The starting design is a nanobody directed at a ketosteroid isomerase-like protein from Amycolatopsis.

Target sequence: MTANLEIDLENPDLTADPEIQNEVFMRAFNSGDGNIFNRLYREDAISNLSGGPLRGEERKQFIVDFIAKKPHLKSTVRSAWVAGDVSLVIVDFDLEVETEPGKRVTLHGSCTDVMRRGDDGKWAMVIDRPIADDMPQA

Starting nanobody: QVQLQESGGGLVQAGGSLRLSCAASGSTISEYPVGWYRQAPGKQREFVAISKRRGTKYAGSVKGRFTISRDNAKNTVYLQMNSLEPEDTAVYYCNVATFVGPYWGQGTQVTVSA

Co-folded model of the target and the binder:
């Protein structure tokens, strides 16, 4: 039911609705522009992408470099909870990523995402922690 | 980010045993799939064993002889290799799968003499 959702990626709002959150996340991720994707995140956000937390400028630059390789993400909401200004969502994902020039593989896994409503009423990512189920497959 | 260092390789007679270690630094690997692969001279790298959240899996050629295990307090994954055969001779690599890609160690040589 989100196929026709109008999304403003310039000034994004993840909202409290996990299906809208998931759709916004996928569109920003699949835009191929890490600066667009980084707009989903709070300034104090922590991304646990490669075994430890990334923060601040290091996190932003890491994401820019990764998204520039044009990965493709498909995700589905597994579970979601909202308590006041905080949301926790678990998604199952399939990620197609380039591991070497000209070689793409698919990674399956789940991600725990924590979002927070800010003073402007908009929701943004504050913690994410993707975990692979297995080695990537060709 | 994560760096992997294999150790424990060496020369052993057929029928012998070795225990390989894969020590991780820079990041905790306890929640990620970690696998062992090997590459003999002139051959492609091949799967040996993997430890993942839903259990372990082994290549058919090593099942029953090799055992993968973890020591999360030491951030280390092990490969216990028993009943070694000359065909097990290879460089053994560990590999961790993260969201942003796989990370490989530099490898440790295992040589099994007849």
């Amino acid at each position: 039911m989100t196929a026709n959702l109008e999304i403003d990626l310039e000034n994004p709002d993840l909202t409290a609705d996990p299906e809208i959150q998931n759709e916004v996340f996928m569109r920003a991720f699949n835009s191929g522009d890490g600066n667009i994707f980084n707009r989903l995140y709070r300034e104090d956000a922590i991304s646990n992408l490669s075994g430890g937390p990334l923060r601040g400028e290091e996190r932003k630059q890491f994401i820019v470099d990764f998204i520039a390789k044009k990965p493709h993400l498909k995700s589905t909401v597994r579970s979601a909870w909202v308590a006041g200004d905080v949301s926790l969502v678990i998604v199952d994902f399939d990620l197609e990523v380039e591991t070497e020039p000209g070689k793409r593989v698919t990674l399956h896994g789940s991600c725990t995402d924590v979002m927070r409503r800010g003073d402007d009423g908009k929701w943004a990512m504050v913690i994410d922690r993707p975990i692979a189920d297995d080695m990537p497959q060709a | 980010q994560v760096q992997l260092q294999e150790s424990g390789g060496g020369l052993v007679q057929a029928g012998g045993s070795l225990r390989l270690s894969c020590a991780a630094s820079g990041s905790t690997i306890s929640e990620y799939p970690v696998g062992w692969y090997r590459q003999a001279p002139g051959k492609q790298r091949e799967f040996v064993a993997i430890s993942k959240r839903r259990g372990t899996k082994y290549a058919g050629s090593v099942k029953g002889r090799f055992t993968i295990s973890r020591d999360n307090a030491k951030n280390t994954v092990y490969l216990q290799m028993n009943s070694l055969e000359p065909e097990d001779t290879a460089v053994y690599y560990c590999n961790v799968a993260t969201f942003v890609g796989p990370y490989w160690g530099q490898g440790t040589q295992v040589t099994v003499s007849a």

Numbering runs sequentially along each chain, rather than by an antibody scheme. Nothing here is measured: all structures and outcomes are predictions.

The nanobody's CDR3 loop sets F99 among the target's F29, F66, F93, L95 and P130, with V100 alongside against the target's L49, S50, F62 and F66. In CDR1, Y32 lies against target G51 and I131. In CDR2, K52 and R53 form salt bridges with target D134 and D133. Nanobody I50, N95 and A97 surround target M135.

Each swap alters the nanobody and is judged against the working design, the best so far.

## Design 1

Problem: Does E to Y at position 31 help or hurt predicted binding?

Solution: It hurts badly. E31 only grazes target R129 and I131, yet with tyrosine the complex cannot be modelled reliably. Losing a negative charge near arginine, or adding bulk, may be responsible. The starting design stays.

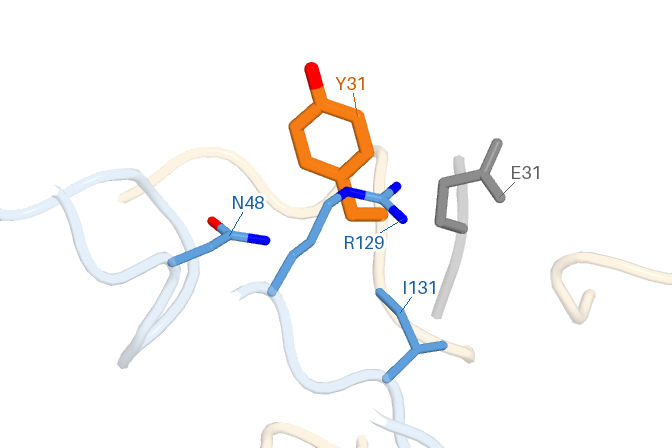
E to Y at position 31 near target N48, R129 and I131, with the old side chain gray, the new one orange and target residues blue. Only one of the repeated predictions is pictured each time, with dashes for its possible hydrogen bonds; the description keeps to bonds found in a majority of the models.

## Design 2

Problem: What would you expect T to E at position 28, together with T to I at position 98, to do to binding?

Solution: They are predicted to strengthen it. Position 28 skims target G51 before and after, while position 98 shifts from target S50 to G51. Nanobody P102 gains contact with target T99 and P136, although several polar links disappear, including R53's salt bridge to target D133. A resettled CDR3 may explain the gain, but neither swap can be credited alone. Both enter the working design.

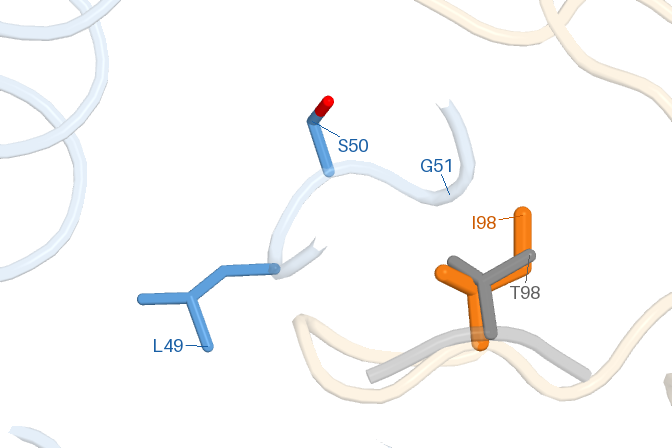
T to I at position 98, with target L49, S50 and G51.

## Design 3

Problem: Explain what V to S at position 100 does to binding.

Solution: It enhances predicted binding. Serine keeps valine's contacts with target F62 and F66, and hydrogen bonds to the backbone of target L49 through both its own backbone and its side chain. The small hydroxyl group probably anchors the loop as valine's methyl groups cannot. The swap is kept.

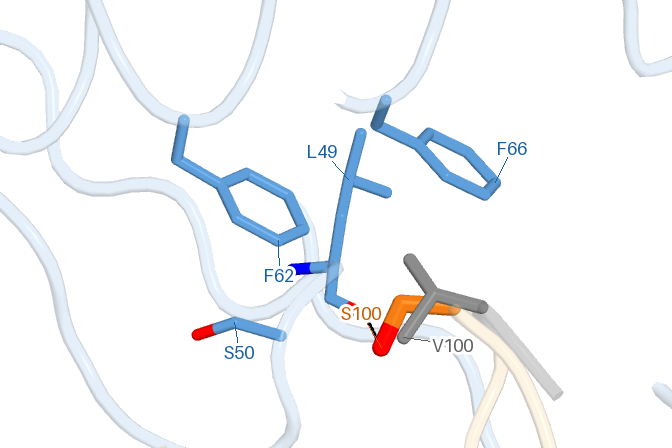
V to S at position 100, with target L49, S50, F62 and F66.

## Design 4

Problem: Does the variant with Y to P at position 103 gain or lose affinity?

Solution: It gains predicted affinity. Tyrosine only brushes target S50, and proline makes no lasting contact, so the benefit looks indirect. Nanobody P33 now meets target M135, R45 forms a salt bridge with target E100, and P102 makes a backbone hydrogen bond with target T99. Proline restricts the backbone and may hold CDR3 in a favorable shape. It joins the working design.

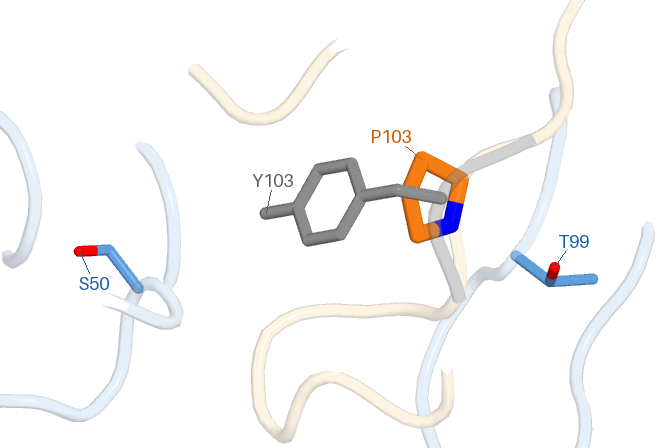
Y to P at position 103, with target S50 and T99.

## Design 5

Problem: Would S to V at position 100 now hurt the nanobody's grip?

Solution: Yes, the modelled grip weakens greatly. Valine still touches target F62 and F66, but the hydrogen bonds to L49 vanish, and nanobody P33 and N95 lose target M135. This reversal supports the inference that serine anchors the loop. S100 stays.

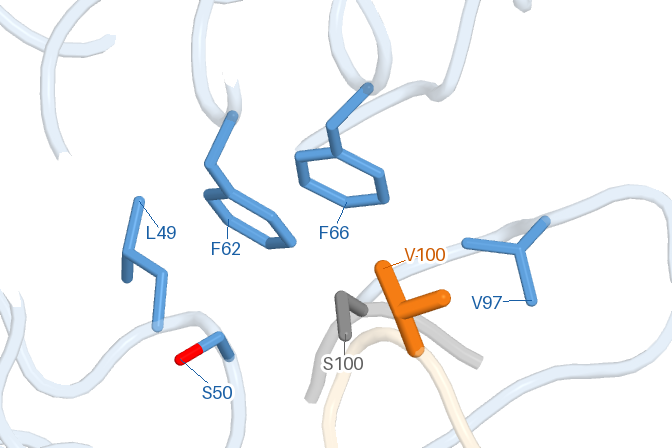
S to V at position 100, with target L49, S50, F62, F66 and V97.

## Design 6

Problem: Can you tell whether F to L at position 99 damages the interface?

Solution: Yes, predicted binding suffers. Leucine keeps target F93, L95 and P130 and picks up L107 and A132, but loses F29, L49 and F66. Nanobody S100 also loses its side-chain bond to target L49. Leucine is hydrophobic, but seems too small to span this pocket. F99 remains.

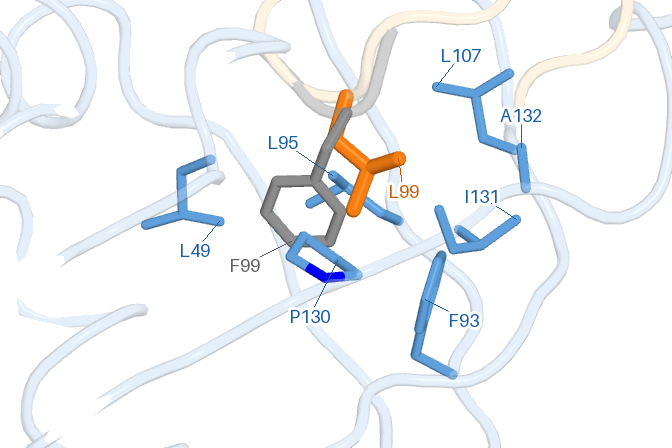
F to L at position 99, with target L49, F93, L95, L107, P130 and A132.

## Design 7

Problem: Do I to L at position 98 and G to T at position 101 together help or hurt?

Solution: They hurt predicted binding severely. Leucine touches target S50 as well as G51, while position 101 trades faint contact with target V97 and E98 for faint contact with P136. Nanobody Y32 loses its hydrogen bond to target G51, and the P33 contact and R45 salt bridge go too. The loop may need glycine's flexibility, but either swap could be responsible. Neither is kept.

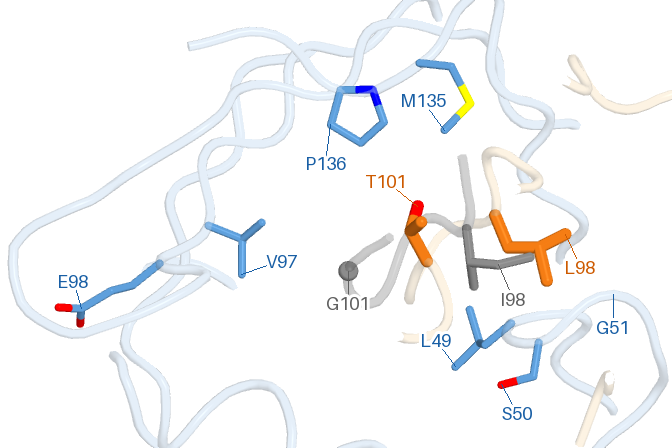
I to L at position 98 and G to T at position 101, with target S50, G51, V97, E98 and P136.

## Design 8

Problem: What would you expect from I to T at position 98 combined with P to Y at position 103?

Solution: Weaker binding is predicted. Threonine still meets target G51, and nanobody Y103 and S100 gain hydrogen bonds to the backbone of target S50. However, the P33 contact with target M135 and the R45 salt bridge with target E100 disappear. Both arrived with P103, which suggests that losing proline contributes, though the swaps are not separated here. I98 and P103 stay.

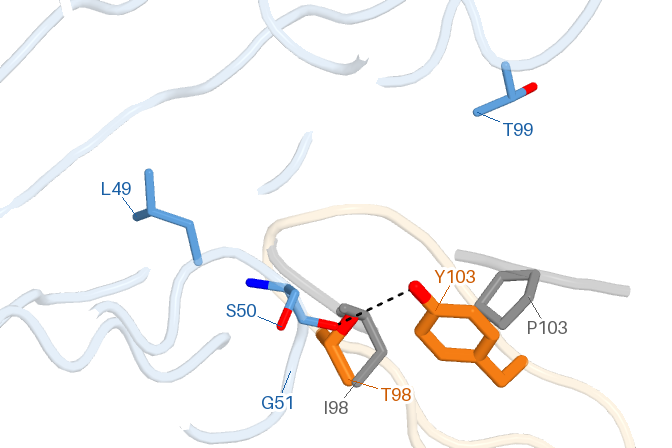
I to T at position 98 and P to Y at position 103, with target L49, S50, G51 and T99.

## Design 9

Problem: Explain what Y to T at position 32 does to binding.

Solution: It sharply impairs predicted binding. Tyrosine rests against target G51 and I131 and hydrogen bonds to the G51 backbone. Threonine, apparently too short to bridge them, keeps no stable contact. Nanobody S100 also loses its backbone bond to target L49. Y32 is retained.

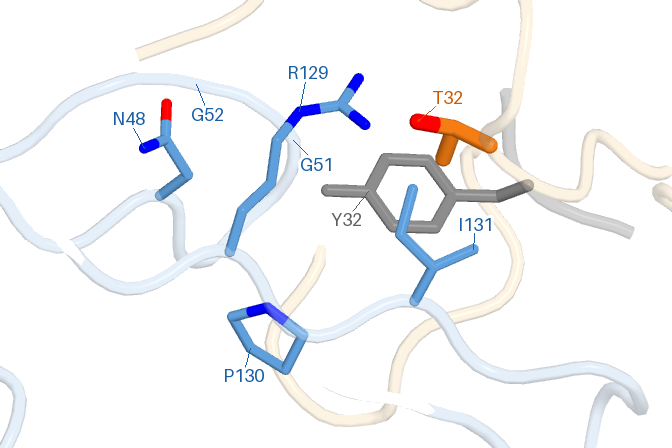
Y to T at position 32, with target N48, G51, R129 and I131.

## Design 10

Problem: Does the variant with G to M at position 35 and P to L at position 102 gain or lose affinity?

Solution: It loses much of its predicted affinity, and no dependable complex emerges. In the working design, G35 lightly touches target M135, while P102 nestles against target T99, V105, L107 and P136. Methionine could crowd the first site, or leucine could loosen the loop at the second. Both swaps are dropped.

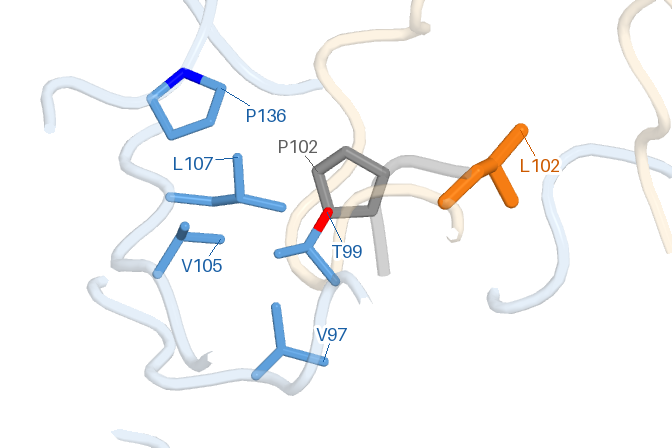
P to L at position 102, laid onto the working design's pose, with target T99, V105, L107 and P136.

## Design 11

Problem: Would K to N at position 52 hurt the nanobody's grip?

Solution: No, the modelled grip holds about steady. Lysine's salt bridge with target D134 gives way to a hydrogen bond with the same residue, so a neutral polar partner seems sufficient. With no clear gain, K52 stays.

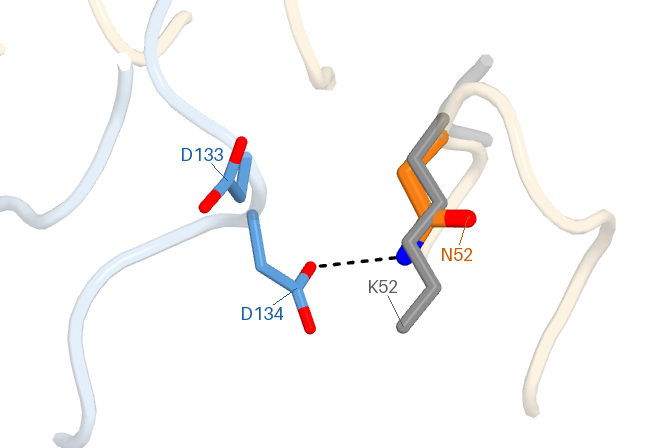
K to N at position 52, with target D133 and D134.

## Design 12

Problem: Can you tell whether Y to Q at position 32, plus S to V at position 100, damages the interface?

Solution: Yes, predicted binding suffers heavily. Glutamine keeps target I131 and hydrogen bonds to the backbones of P130 and A132, but abandons G51. Valine retains the backbone bond to target L49 but cannot supply the side-chain one. Since valine alone is already very costly, glutamine's own effect is unclear. Neither is adopted.

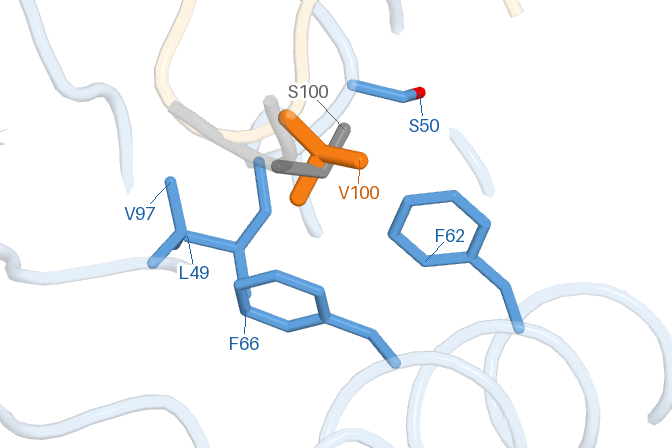
S to V at position 100, with target L49, S50, F62, F66 and V97.

## Design 13

Problem: Does G to P at position 35 help or hurt?

Solution: It hurts predicted binding greatly, leaving no trustworthy placement on the target. Glycine's slight contact with target M135 does not explain so large an effect. Proline may distort the nanobody's strand or crowd that methionine. G35 stays.

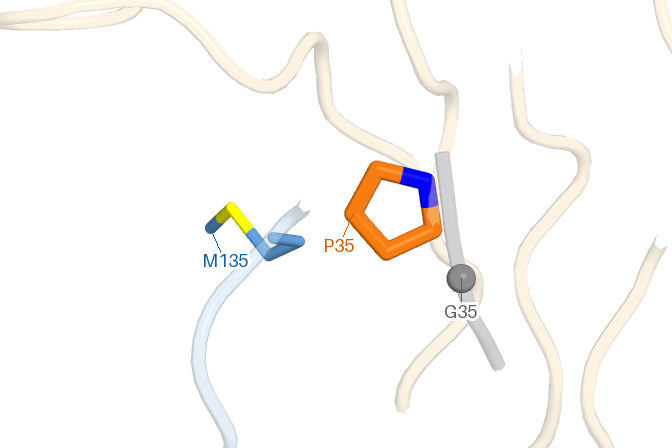
G to P at position 35, with target M135.

## Design 14

Problem: What would you expect F to I at position 99 to do to binding?

Solution: It is predicted to weaken it. Isoleucine keeps most of the pocket and adds target L107 but, like leucine, misses F29. Nanobody S100 loses its backbone bond to target L49, and W104 its hydrogen bond to target T99. Both substitutes suggest that the aromatic ring fills the pocket better. F99 is kept.

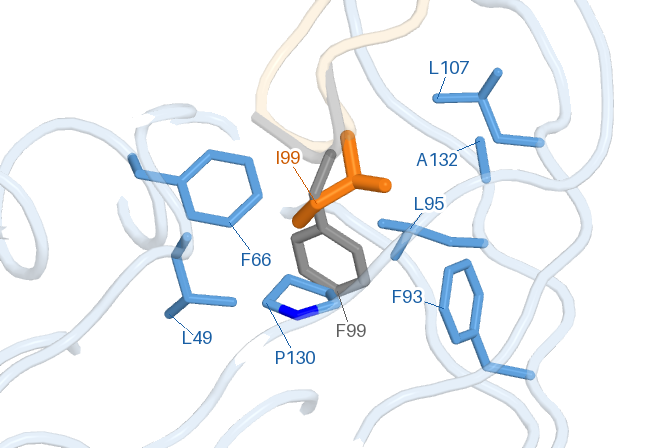
F to I at position 99, with target L49, F66, F93, L95, L107 and P130.

## Design 15

Problem: Explain what V to A at position 96 does to binding.

Solution: It impairs predicted binding. Both residues make only glancing contact with target M135, and nanobody V2 gains contact with target G51, so the contacts do not explain the loss. Valine may support the base of CDR3 from within. V96 remains.

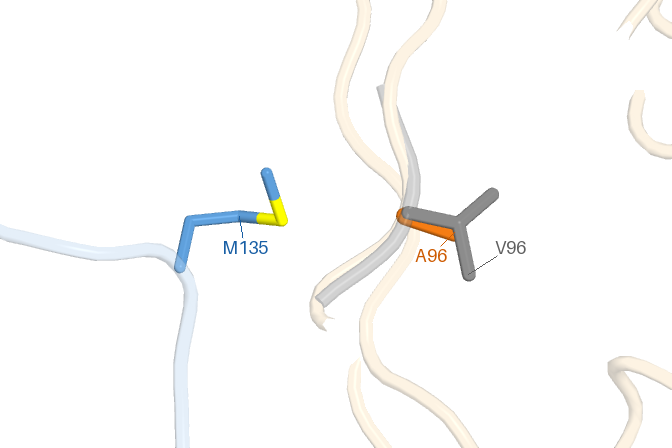
V to A at position 96, with target M135.

## What the target wants

The best overall is Design 4, which carries E28, I98, S100 and P103. It is predicted to bind far better than the start, with a confidently modelled interface.

Final nanobody: QVQLQESGGGLVQAGGSLRLSCAASGSEISEYPVGWYRQAPGKQREFVAISKRRGTKYAGSVKGRFTISRDNAKNTVYLQMNSLEPEDTAVYYCNVAIFSGPPWGQGTQVTVSA

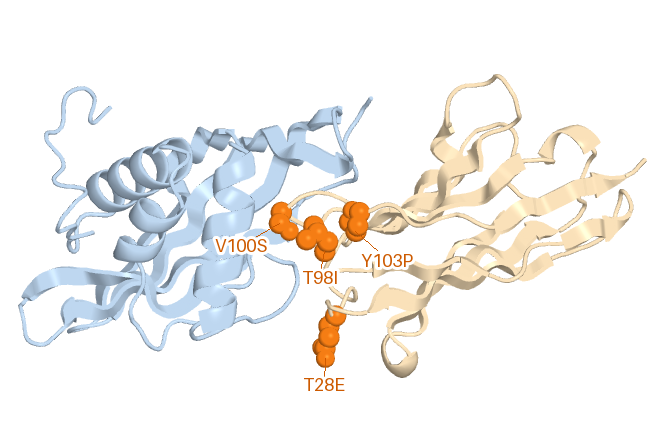
The final complex, with the target pale blue, the nanobody pale orange and the side chains that differ from the start as orange spheres.

The predictions favor an aromatic ring at nanobody position 99 for the target's hydrophobic pocket, and serine at 100 to hydrogen bond with the target's L49 backbone. They favor tyrosine at 32, bridging target G51 and I131, and proline at 103, probably for loop shape. Nanobody P33, Y37, I50, N95 and A97 enclose target M135, while position 52 accepts either lysine or asparagine opposite target D134. E28, I98, G101 and P102 belong to the favored design, though none is tested alone.

The predictions argue against smaller aliphatic residues at 99, valine at 100, threonine at 32 and alanine at 96. They also disfavor tyrosine at 31 and proline at 35, where the original residues scarcely touch the target yet the swaps prove very costly.